An antibody Fv against a Thoeris anti-defense 2-like protein

The starting design was an antibody Fv that sat on the loops of a Thoeris anti-defense 2-like domain-containing protein from Leptotrichiaceae. All structures and binding outcomes here were predicted by computer, not measured.

Target: MTFSEAFTIIREDGAKAMRLPKWNNDVRVKVQNLDGTLCNTHPYLYVESRFGRVPWIPNYVELFAKEWEIV

Starting design: VH: EVQLVESGGGVVQPGGSLRLSCVASGFSVRNSVMNWVRQAPGKGLEWVAFVAVDPNEKYYAESVRGRFTISRDDSKNTVFLQMDSLRPEDTAIYYCAKEIDPEETRFTGYAFAHWGQGTLVTVSS VL: QSALTQPASVSGSPGQSITISCTGTSSNDIDYVAVSWYRQHPGEAPKAIIFDDSRRPSGISNRFSGSKFGNTASLTISGLQAEDEADYYCAAELAIDNELFGGGTKVTVL

Predicted starting complex, target first:
């Protein structure tokens, strides 16, 4: 599916994540919604992996990919 | 310069225990994914375990699960492998290895970027 | 046990090109996972020479190239030199707790 389609799904269901098939097995993008803390004052996308959680900064190859998967 | 130095290998009887250490320099283990990989004499490489950046997130090969425990001490920049209930088939050189950083791979490449010299574990009666 | 198949040995003359194959099984398919390659000289630790199927780490000669087609990855060494005589291993992570190495290939320079 496209980025737009995958993002719509994970934005509406915080239990879901999205990934590209070529990424390492544990790598996924998730939505951080508002949670009332000073750290999460605006929604953002983050990458979760064995390296922890970091804000996701996509590139155009990823944004225009058509092989996005929901996990 | 990145360096990994393993220690704690030796000769032990079947059923015995050993604790391996891997002292890192040139980077922080706190921000890294650290692995143990072993090589039996005259044989190939076998992955053993890794600890994620979250120190409570640990994964093991099926052959060692329940007997080996990977851990680390971030204040000493050191990774450990506690090996219990050792068997003759655990005889190997044990290497400590650092996974390649995610910024270098864009999450699509998986590799052991840096390796130590290894420490020999011999399990025999 | 290795679930990735490599030839036990490959030989070539100086200046020639050689290729080492690494093939998954039907249950251990490597088509959709990144493959890395390691060189090990006798008595030394392994060294990464290829990652993400075809990328070279800094300091690795462009004589080493990697590719993958379907369930088979390949390492090609062009302009074979005496120092290329070593054992070579492919690796792939099929699952977070299932990281596999090939059985290794001894390269002999004639």
């Amino acid at each position: 599916m496209t980025f737009s389609e995958a993002f719509t799904i994970i934005r509406e269901d915080g239990a879901k994540a999205m990934r590209l098939p070529k990424w390492n097995n544990d790598v996924r993008v998730k939505v951080q919604n508002l949670d009332g803390t000073l750290c999460n004052t605006h929604p953002y996308l983050y990458v979760e992996s064995r390296f922890g959680r970091v804000p996701w900064i996509p590139n155009y190859v990823e944004l225009f990919a058509k092989e996005w998967e929901i996990v | 310069e990145v360096q990994l130095v393993e220690s704690g290998g030796g000769v032990v009887q079947p059923g015995g225990s050993l604790r391996l250490s891997c002292v890192a320099s040139g980077f922080s283990v706190r921000n890294s994914v650290m692995n143990w990989v072993r090589q039996a004499p005259g044989k190939g490489l076998e992955w053993v375990a890794f600890v994620a950046v979250d120190p409570n997130e640990k994964y093991y090969a099926e052959s060692v699960r329940g007997r080996f425990t990977i851990s680390r001490d971030d204040s000493k920049n050191t990774v450990f492998l506690q090996m219990d209930s050792l068997r003759p088939e655990d005889t190997a050189i044990y290497y400590c290895a650092k996974e390649i950083d995610p910024e270098e791979t864009r999450f699509t490449g998986y590799a052991f970027a840096h390796w130590g010299q290894g420490t020999l574990v011999t399990v025999s009666s | 046990q290795s679930a990735l198949t490599q030839p036990a040995s490959v030989s070539g003359s100086p200046g020639q090109s050689i290729t080492i194959s690494c093939t998954g099984t039907s249950s251990n398919d490597i088509d959709y996972v990144a493959v890395s390659w390691y060189r090990q000289h006798p008595g030394e630790a392994p060294k990464a020479i290829i990652f993400d199927d075809s990328r070279r780490p800094s300091g690795i000669s462009n004589r080493f190239s990697g590719s993958k087609f379907g369930n088979t990855a390949s390492l090609t060494i062009s302009g074979l030199q005496a120092e290329d005589e070593a054992d070579y291993y492919c690796a792939a992570e099929l699952a977070i707790d299932n990281e596999l190495f090939g059985g290794g290939t001894k390269v002999t320079v004639l």

Residues are numbered sequentially along each chain. Heavy Val33, Phe50, Ala52 and Val53 gathered around target Arg50, which formed salt bridges with Glu99 of both chains and with light Glu93. The heavy CDR3 lay across target Lys22 to Asn24 and reached Phe51 and Glu62, while the light CDR3 met Asn25 and Asp26. Each mutant was built on, and compared with, the best design so far, the incumbent.

The first mutant put tyrosine in place of heavy Thr108, which rested against target Lys22 and Trp23. It was predicted to hold the target about as tightly as the starting design. The ring touched the same residues, apparently finding room but no new partner.

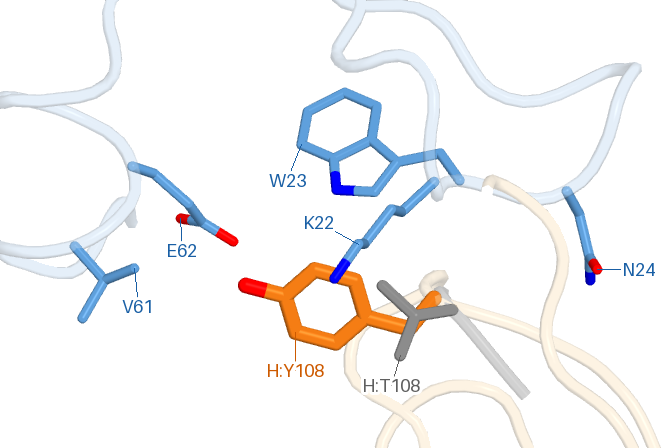
Heavy Thr108 (gray) changed to tyrosine (orange), with target Lys22, Trp23 and Glu62 (blue). Only one of the repeated predictions is pictured each time, with dashes for its possible hydrogen bonds; only those that persist from model to model count as bonds in the text.

Next came tryptophan in place of heavy Val33, which touched target Arg50 and Phe51, and asparagine in place of heavy Arg106, which bonded to target Glu62 and the Ile57 backbone. Per the model, the pair probably lowered affinity sharply. No reliable pose emerged, so crowding by tryptophan and loss of the arginine's charge both remained possible causes.

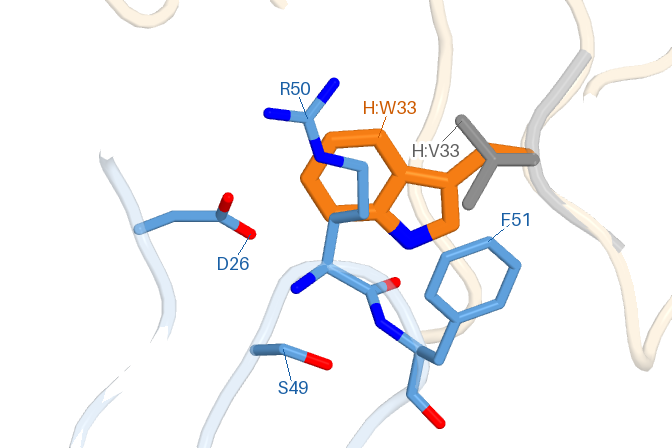
Tryptophan at heavy 33, overlaid on the earlier pose, with target Arg50 and Phe51.

Threonine was tried in place of heavy Phe107, which lay on target Val27 and Val47 and shared a backbone hydrogen bond with Asn24. This sequence bound with essentially unchanged predicted tightness. Threonine kept the backbone bond and touched Trp23 and Val27, while heavy Arg106 lost its bonds. Neither the ring nor those bonds seemed essential here.

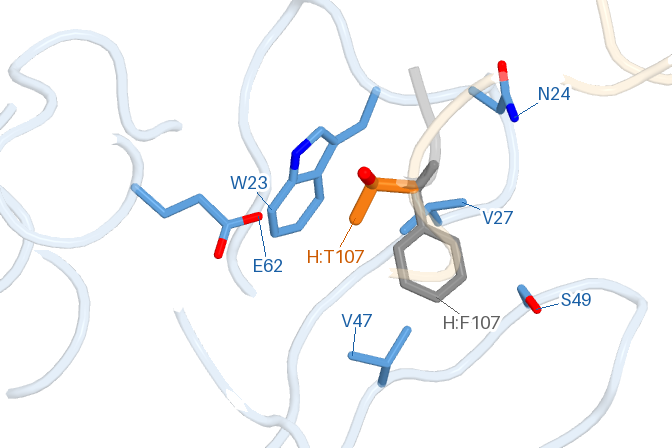
Threonine at heavy 107, with target Trp23, Asn24, Val27 and Val47.

Leucine went in place of heavy Val53, which touched target Phe51 and bonded backbone to backbone with Arg50. The modeled complex suggested no real change in binding. Both contacts survived, as might be expected of a similar hydrophobic side chain.

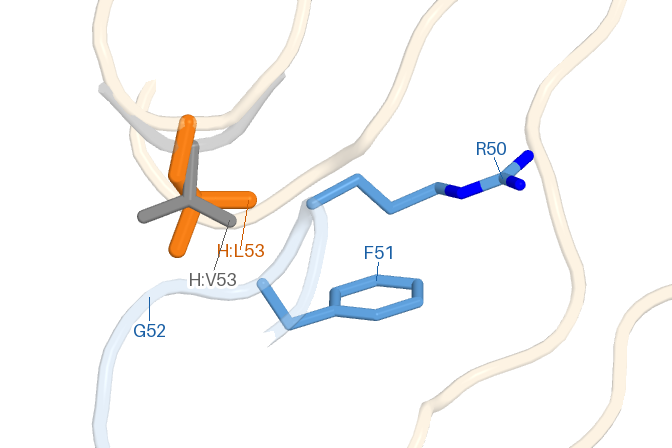
Leucine at heavy 53, with target Arg50 and Phe51.

Another mutant had proline in place of heavy Val33, beside target Arg50 and Phe51. In this model, it appeared no better or worse at binding. Proline, also compact and nonpolar, kept both contacts, and heavy Tyr110 settled against target Asn24.

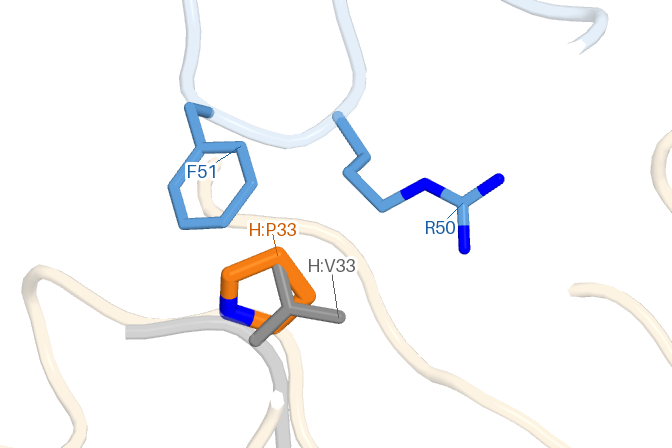
Proline at heavy 33, with target Arg50 and Phe51.

Arginine was put in place of light Tyr32, which only grazed target Pro21 and Lys22. Bearing it, the Fv was predicted to bind more strongly, and became the incumbent. Arginine formed a salt bridge with target Glu69, likely turning an underused edge position into a favorable charge pair.

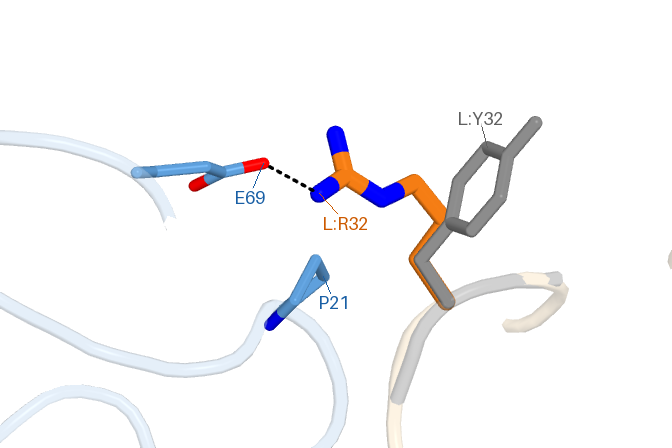
Arginine at light 32, with target Pro21 and Glu69.

Methionine in place of heavy Tyr110, now resting on target Asn24, came with phenylalanine in place of light Leu94, which brushed target Asn25. After these mutations, the modeled grip was about as tight as the incumbent's. Methionine made little contact. Phe94 bonded to Asn25 through its backbone while light Glu93 lost its bonds there, perhaps an even trade.

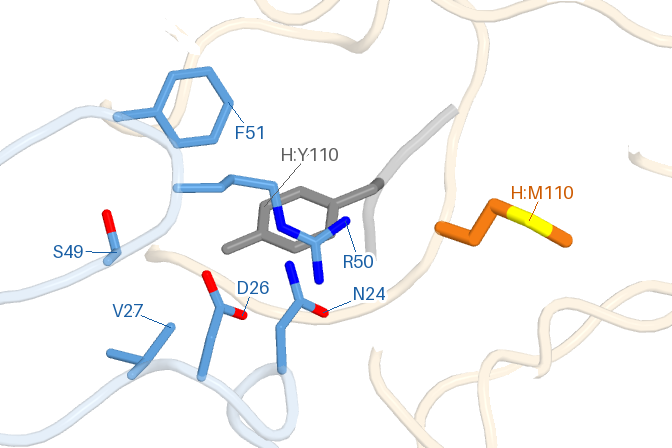
Methionine at heavy 110, with target Asn24, Arg50 and Phe51.

Leucine in place of heavy Thr108, then touching target Lys22, was paired with asparagine in place of light Leu94, at the fringe of target Asn25. Per the model, affinity probably stayed about the same. Leucine leaned on Trp23 instead, Asn94 remained peripheral, and light Ile96 left target Asp26. Contacts seemed reshuffled rather than improved.

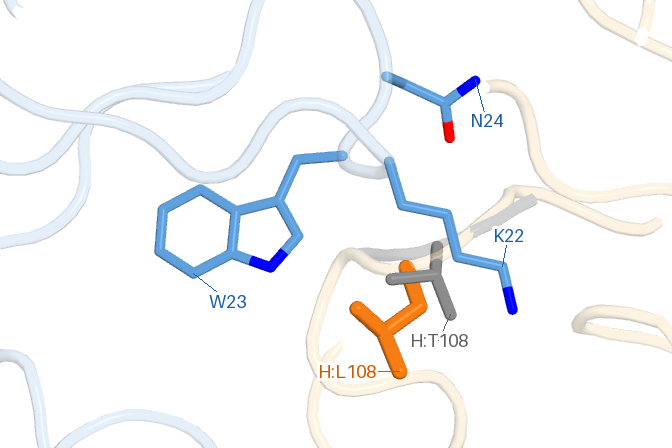
Leucine at heavy 108, with target Lys22, Trp23 and Asn24.

Serine was tried in place of light Ala95, which hardly reached target Asn25. The sequence bound with much the same computed tightness. Serine stayed just as marginal, its hydroxyl apparently finding no partner on the target.

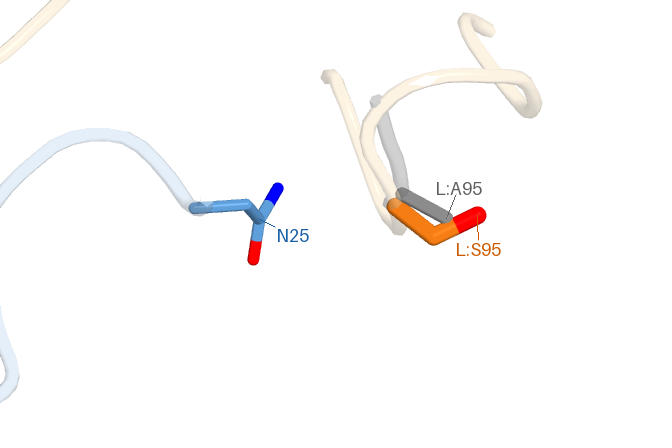
Serine at light 95, with target Asn25.

Valine in place of heavy Phe50, which pressed on target Arg50, accompanied threonine in place of light Leu94, near target Asn25. The modeled complex suggested looser binding than the incumbent's. Valine made no lasting contact, Thr94 gained a backbone bond to Asn25, and light Ile96 left Asp26. Losing an aromatic face against the arginine was the likelier cost, since position 94 had tolerated other residues, but neither mutation was tested alone.

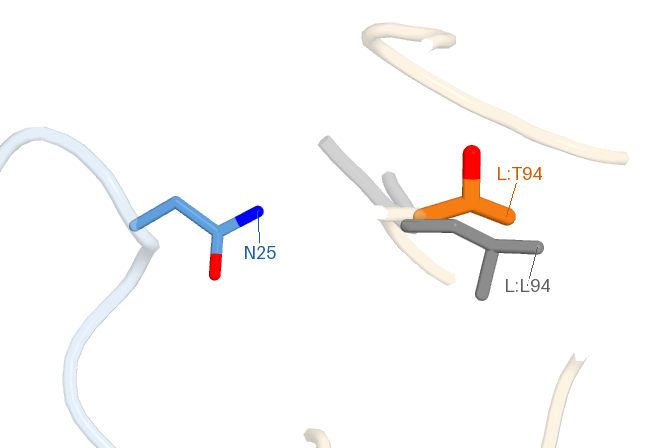
Threonine at light 94, with target Asn25.

Alanine went in place of heavy Val33, next to target Arg50 and Phe51. In this model, binding appeared neither better nor worse. Even a methyl group kept both contacts, suggesting that a small side chain sufficed.

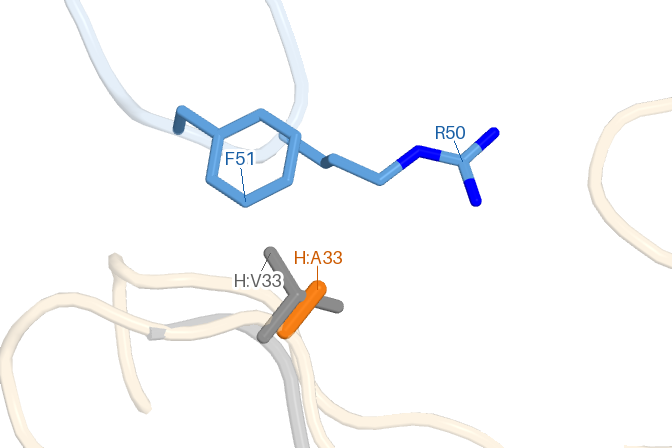
Alanine at heavy 33, with target Arg50 and Phe51.

Tyrosine was put in place of heavy Glu99, a salt-bridge partner of target Arg50. Bearing this mutation, the Fv bound more strongly in the prediction and became the incumbent. Tyrosine hydrogen-bonded to Arg50 and lay against both it and Phe51, while heavy Phe107 shifted from target Asn24 and Val27 toward Phe51 and Val54. With light-chain glutamates available to balance the arginine, a ring was probably worth more than another charge.

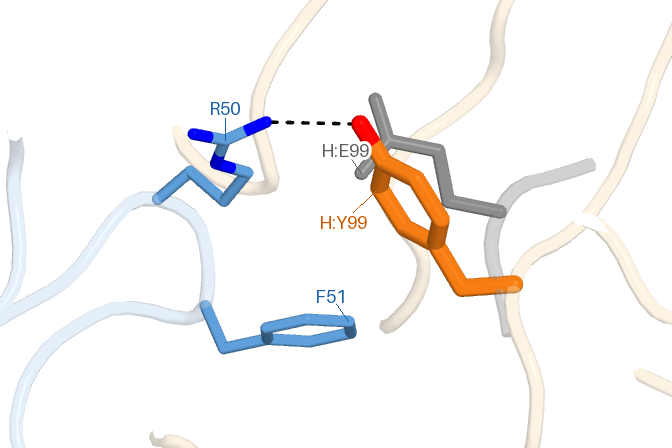
Tyrosine at heavy 99, with target Arg50 and Phe51.

Threonine then went in place of heavy Tyr99, removing that ring from target Arg50 and Phe51. After this mutation, the Fv was expected to hold more loosely than the incumbent. Threonine only skimmed Phe51, and heavy Phe107 slid back. A hydroxyl apparently did not suffice without the ring's reach and surface.

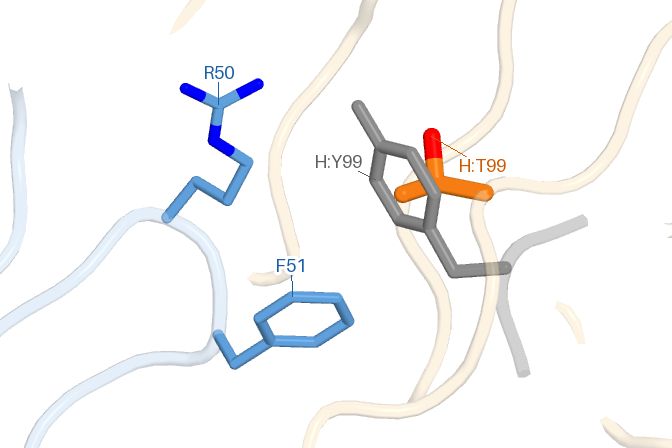
Threonine at heavy 99, with target Arg50 and Phe51.

Tyrosine in place of heavy Thr108 was combined with leucine in place of heavy Tyr110. In the incumbent, both old residues bonded to target Asn24 through their backbones; Thr108 also touched Trp23 and Val27, and Tyr110 touched Val27, Arg50 and Phe51. Per the model, the pair probably raised affinity, and this mutant became the incumbent. Tyr108 lay against Lys22, Trp23 and Glu62, hydrogen-bonding to the latter two. Leu110 touched Asn24 and Phe51, and heavy Phe107 regained Asn24, although light Arg32 and Asp52 lost their salt bridges. Since Tyr108 alone had been neutral in the starting design, any benefit from it likely depended on Leu110 or the intervening mutations.

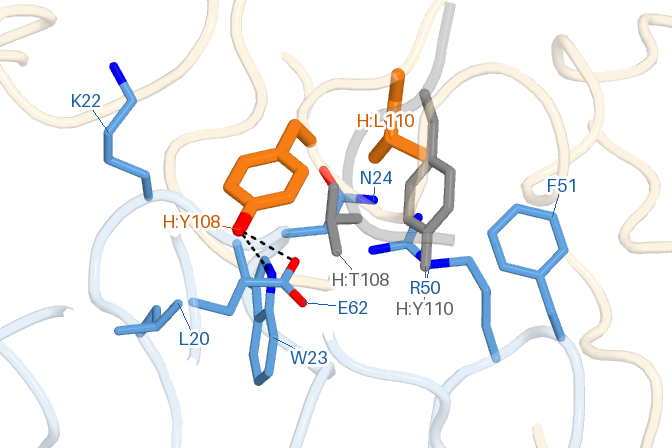
Tyrosine at heavy 108 and leucine at heavy 110, with the previous Fv overlaid on the new pose, and target Trp23, Asn24, Phe51 and Glu62.

Phenylalanine was tried in place of heavy Leu110, which touched target Asn24 and Phe51. This sequence was predicted to bind more loosely. The ring also reached Val27 and Arg50, much as tyrosine had, and light-chain salt bridges formed to Lys22. However, heavy Phe107 lost its backbone bonds to Asn24 and heavy Tyr108 left Lys22, suggesting that the extra bulk displaced the loop.

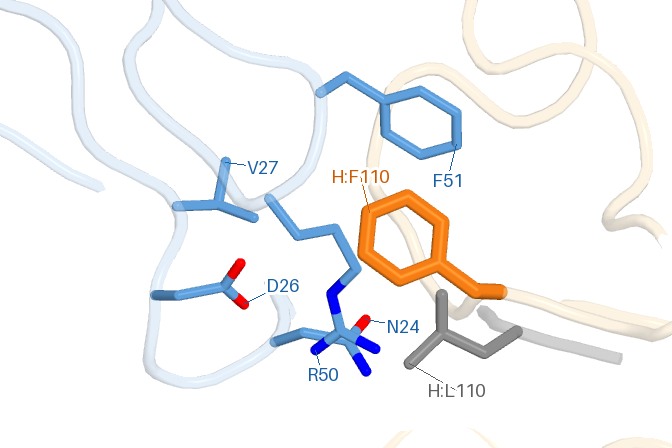
Phenylalanine at heavy 110, with target Asn24, Val27, Arg50 and Phe51.

Tryptophan in place of heavy Tyr108, which bonded to target Trp23 and Glu62, came with asparagine in place of heavy Gly109, whose backbone bonded to target Asn24. The modeled complex suggested far looser binding. Tryptophan left Glu62 for Val27, Val47 and Val54, Asn109 turned to Trp23, and heavy Phe107 lost Asn24 and Val27. The larger ring, the loss of glycine's flexibility, or both may have distorted the loop.

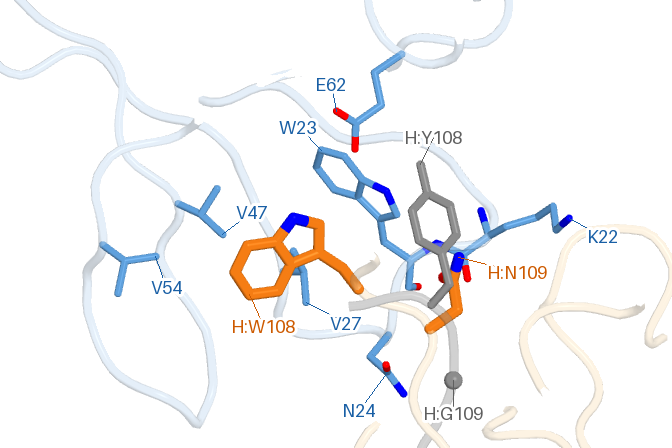
Tryptophan at heavy 108 and asparagine at heavy 109, with target Trp23, Asn24, Val47 and Glu62.

The best design overall carried light Arg32 with heavy Tyr99, Tyr108 and Leu110. It was predicted to bind far better than the start, with a confidently modeled interface.

Final design: VH: EVQLVESGGGVVQPGGSLRLSCVASGFSVRNSVMNWVRQAPGKGLEWVAFVAVDPNEKYYAESVRGRFTISRDDSKNTVFLQMDSLRPEDTAIYYCAKYIDPEETRFYGLAFAHWGQGTLVTVSS VL: QSALTQPASVSGSPGQSITISCTGTSSNDIDRVAVSWYRQHPGEAPKAIIFDDSRRPSGISNRFSGSKFGNTASLTISGLQAEDEADYYCAAELAIDNELFGGGTKVTVL

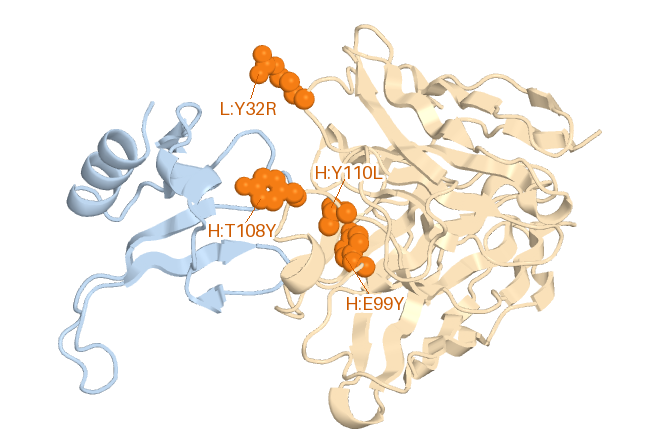
The final complex, with the target pale blue, the Fv pale orange and the mutated side chains as orange spheres.

The predictions favored aromatic cover for target Arg50 and Phe51: tyrosine at heavy 99 and probably phenylalanine at heavy 50, with a small residue at heavy 33 and light Glu93 supplying a countercharge. Along target Lys22 to Asn24 and Glu62, they favored heavy Tyr108, Gly109 and Leu110 together, leaving the backbone at heavy 107 and 109 free to bond to Asn24. Arginine was preferred at light 32, although its bridge to Glu69 did not persist. The mutations tried at heavy 53 and 107 and light 94 and 95 offered no predicted gain. The model argued against shortening heavy 99 or giving heavy 110 a ring in the final loop, and most strongly against two heavy-chain pairs, Trp33 with Asn106 and Trp108 with Asn109.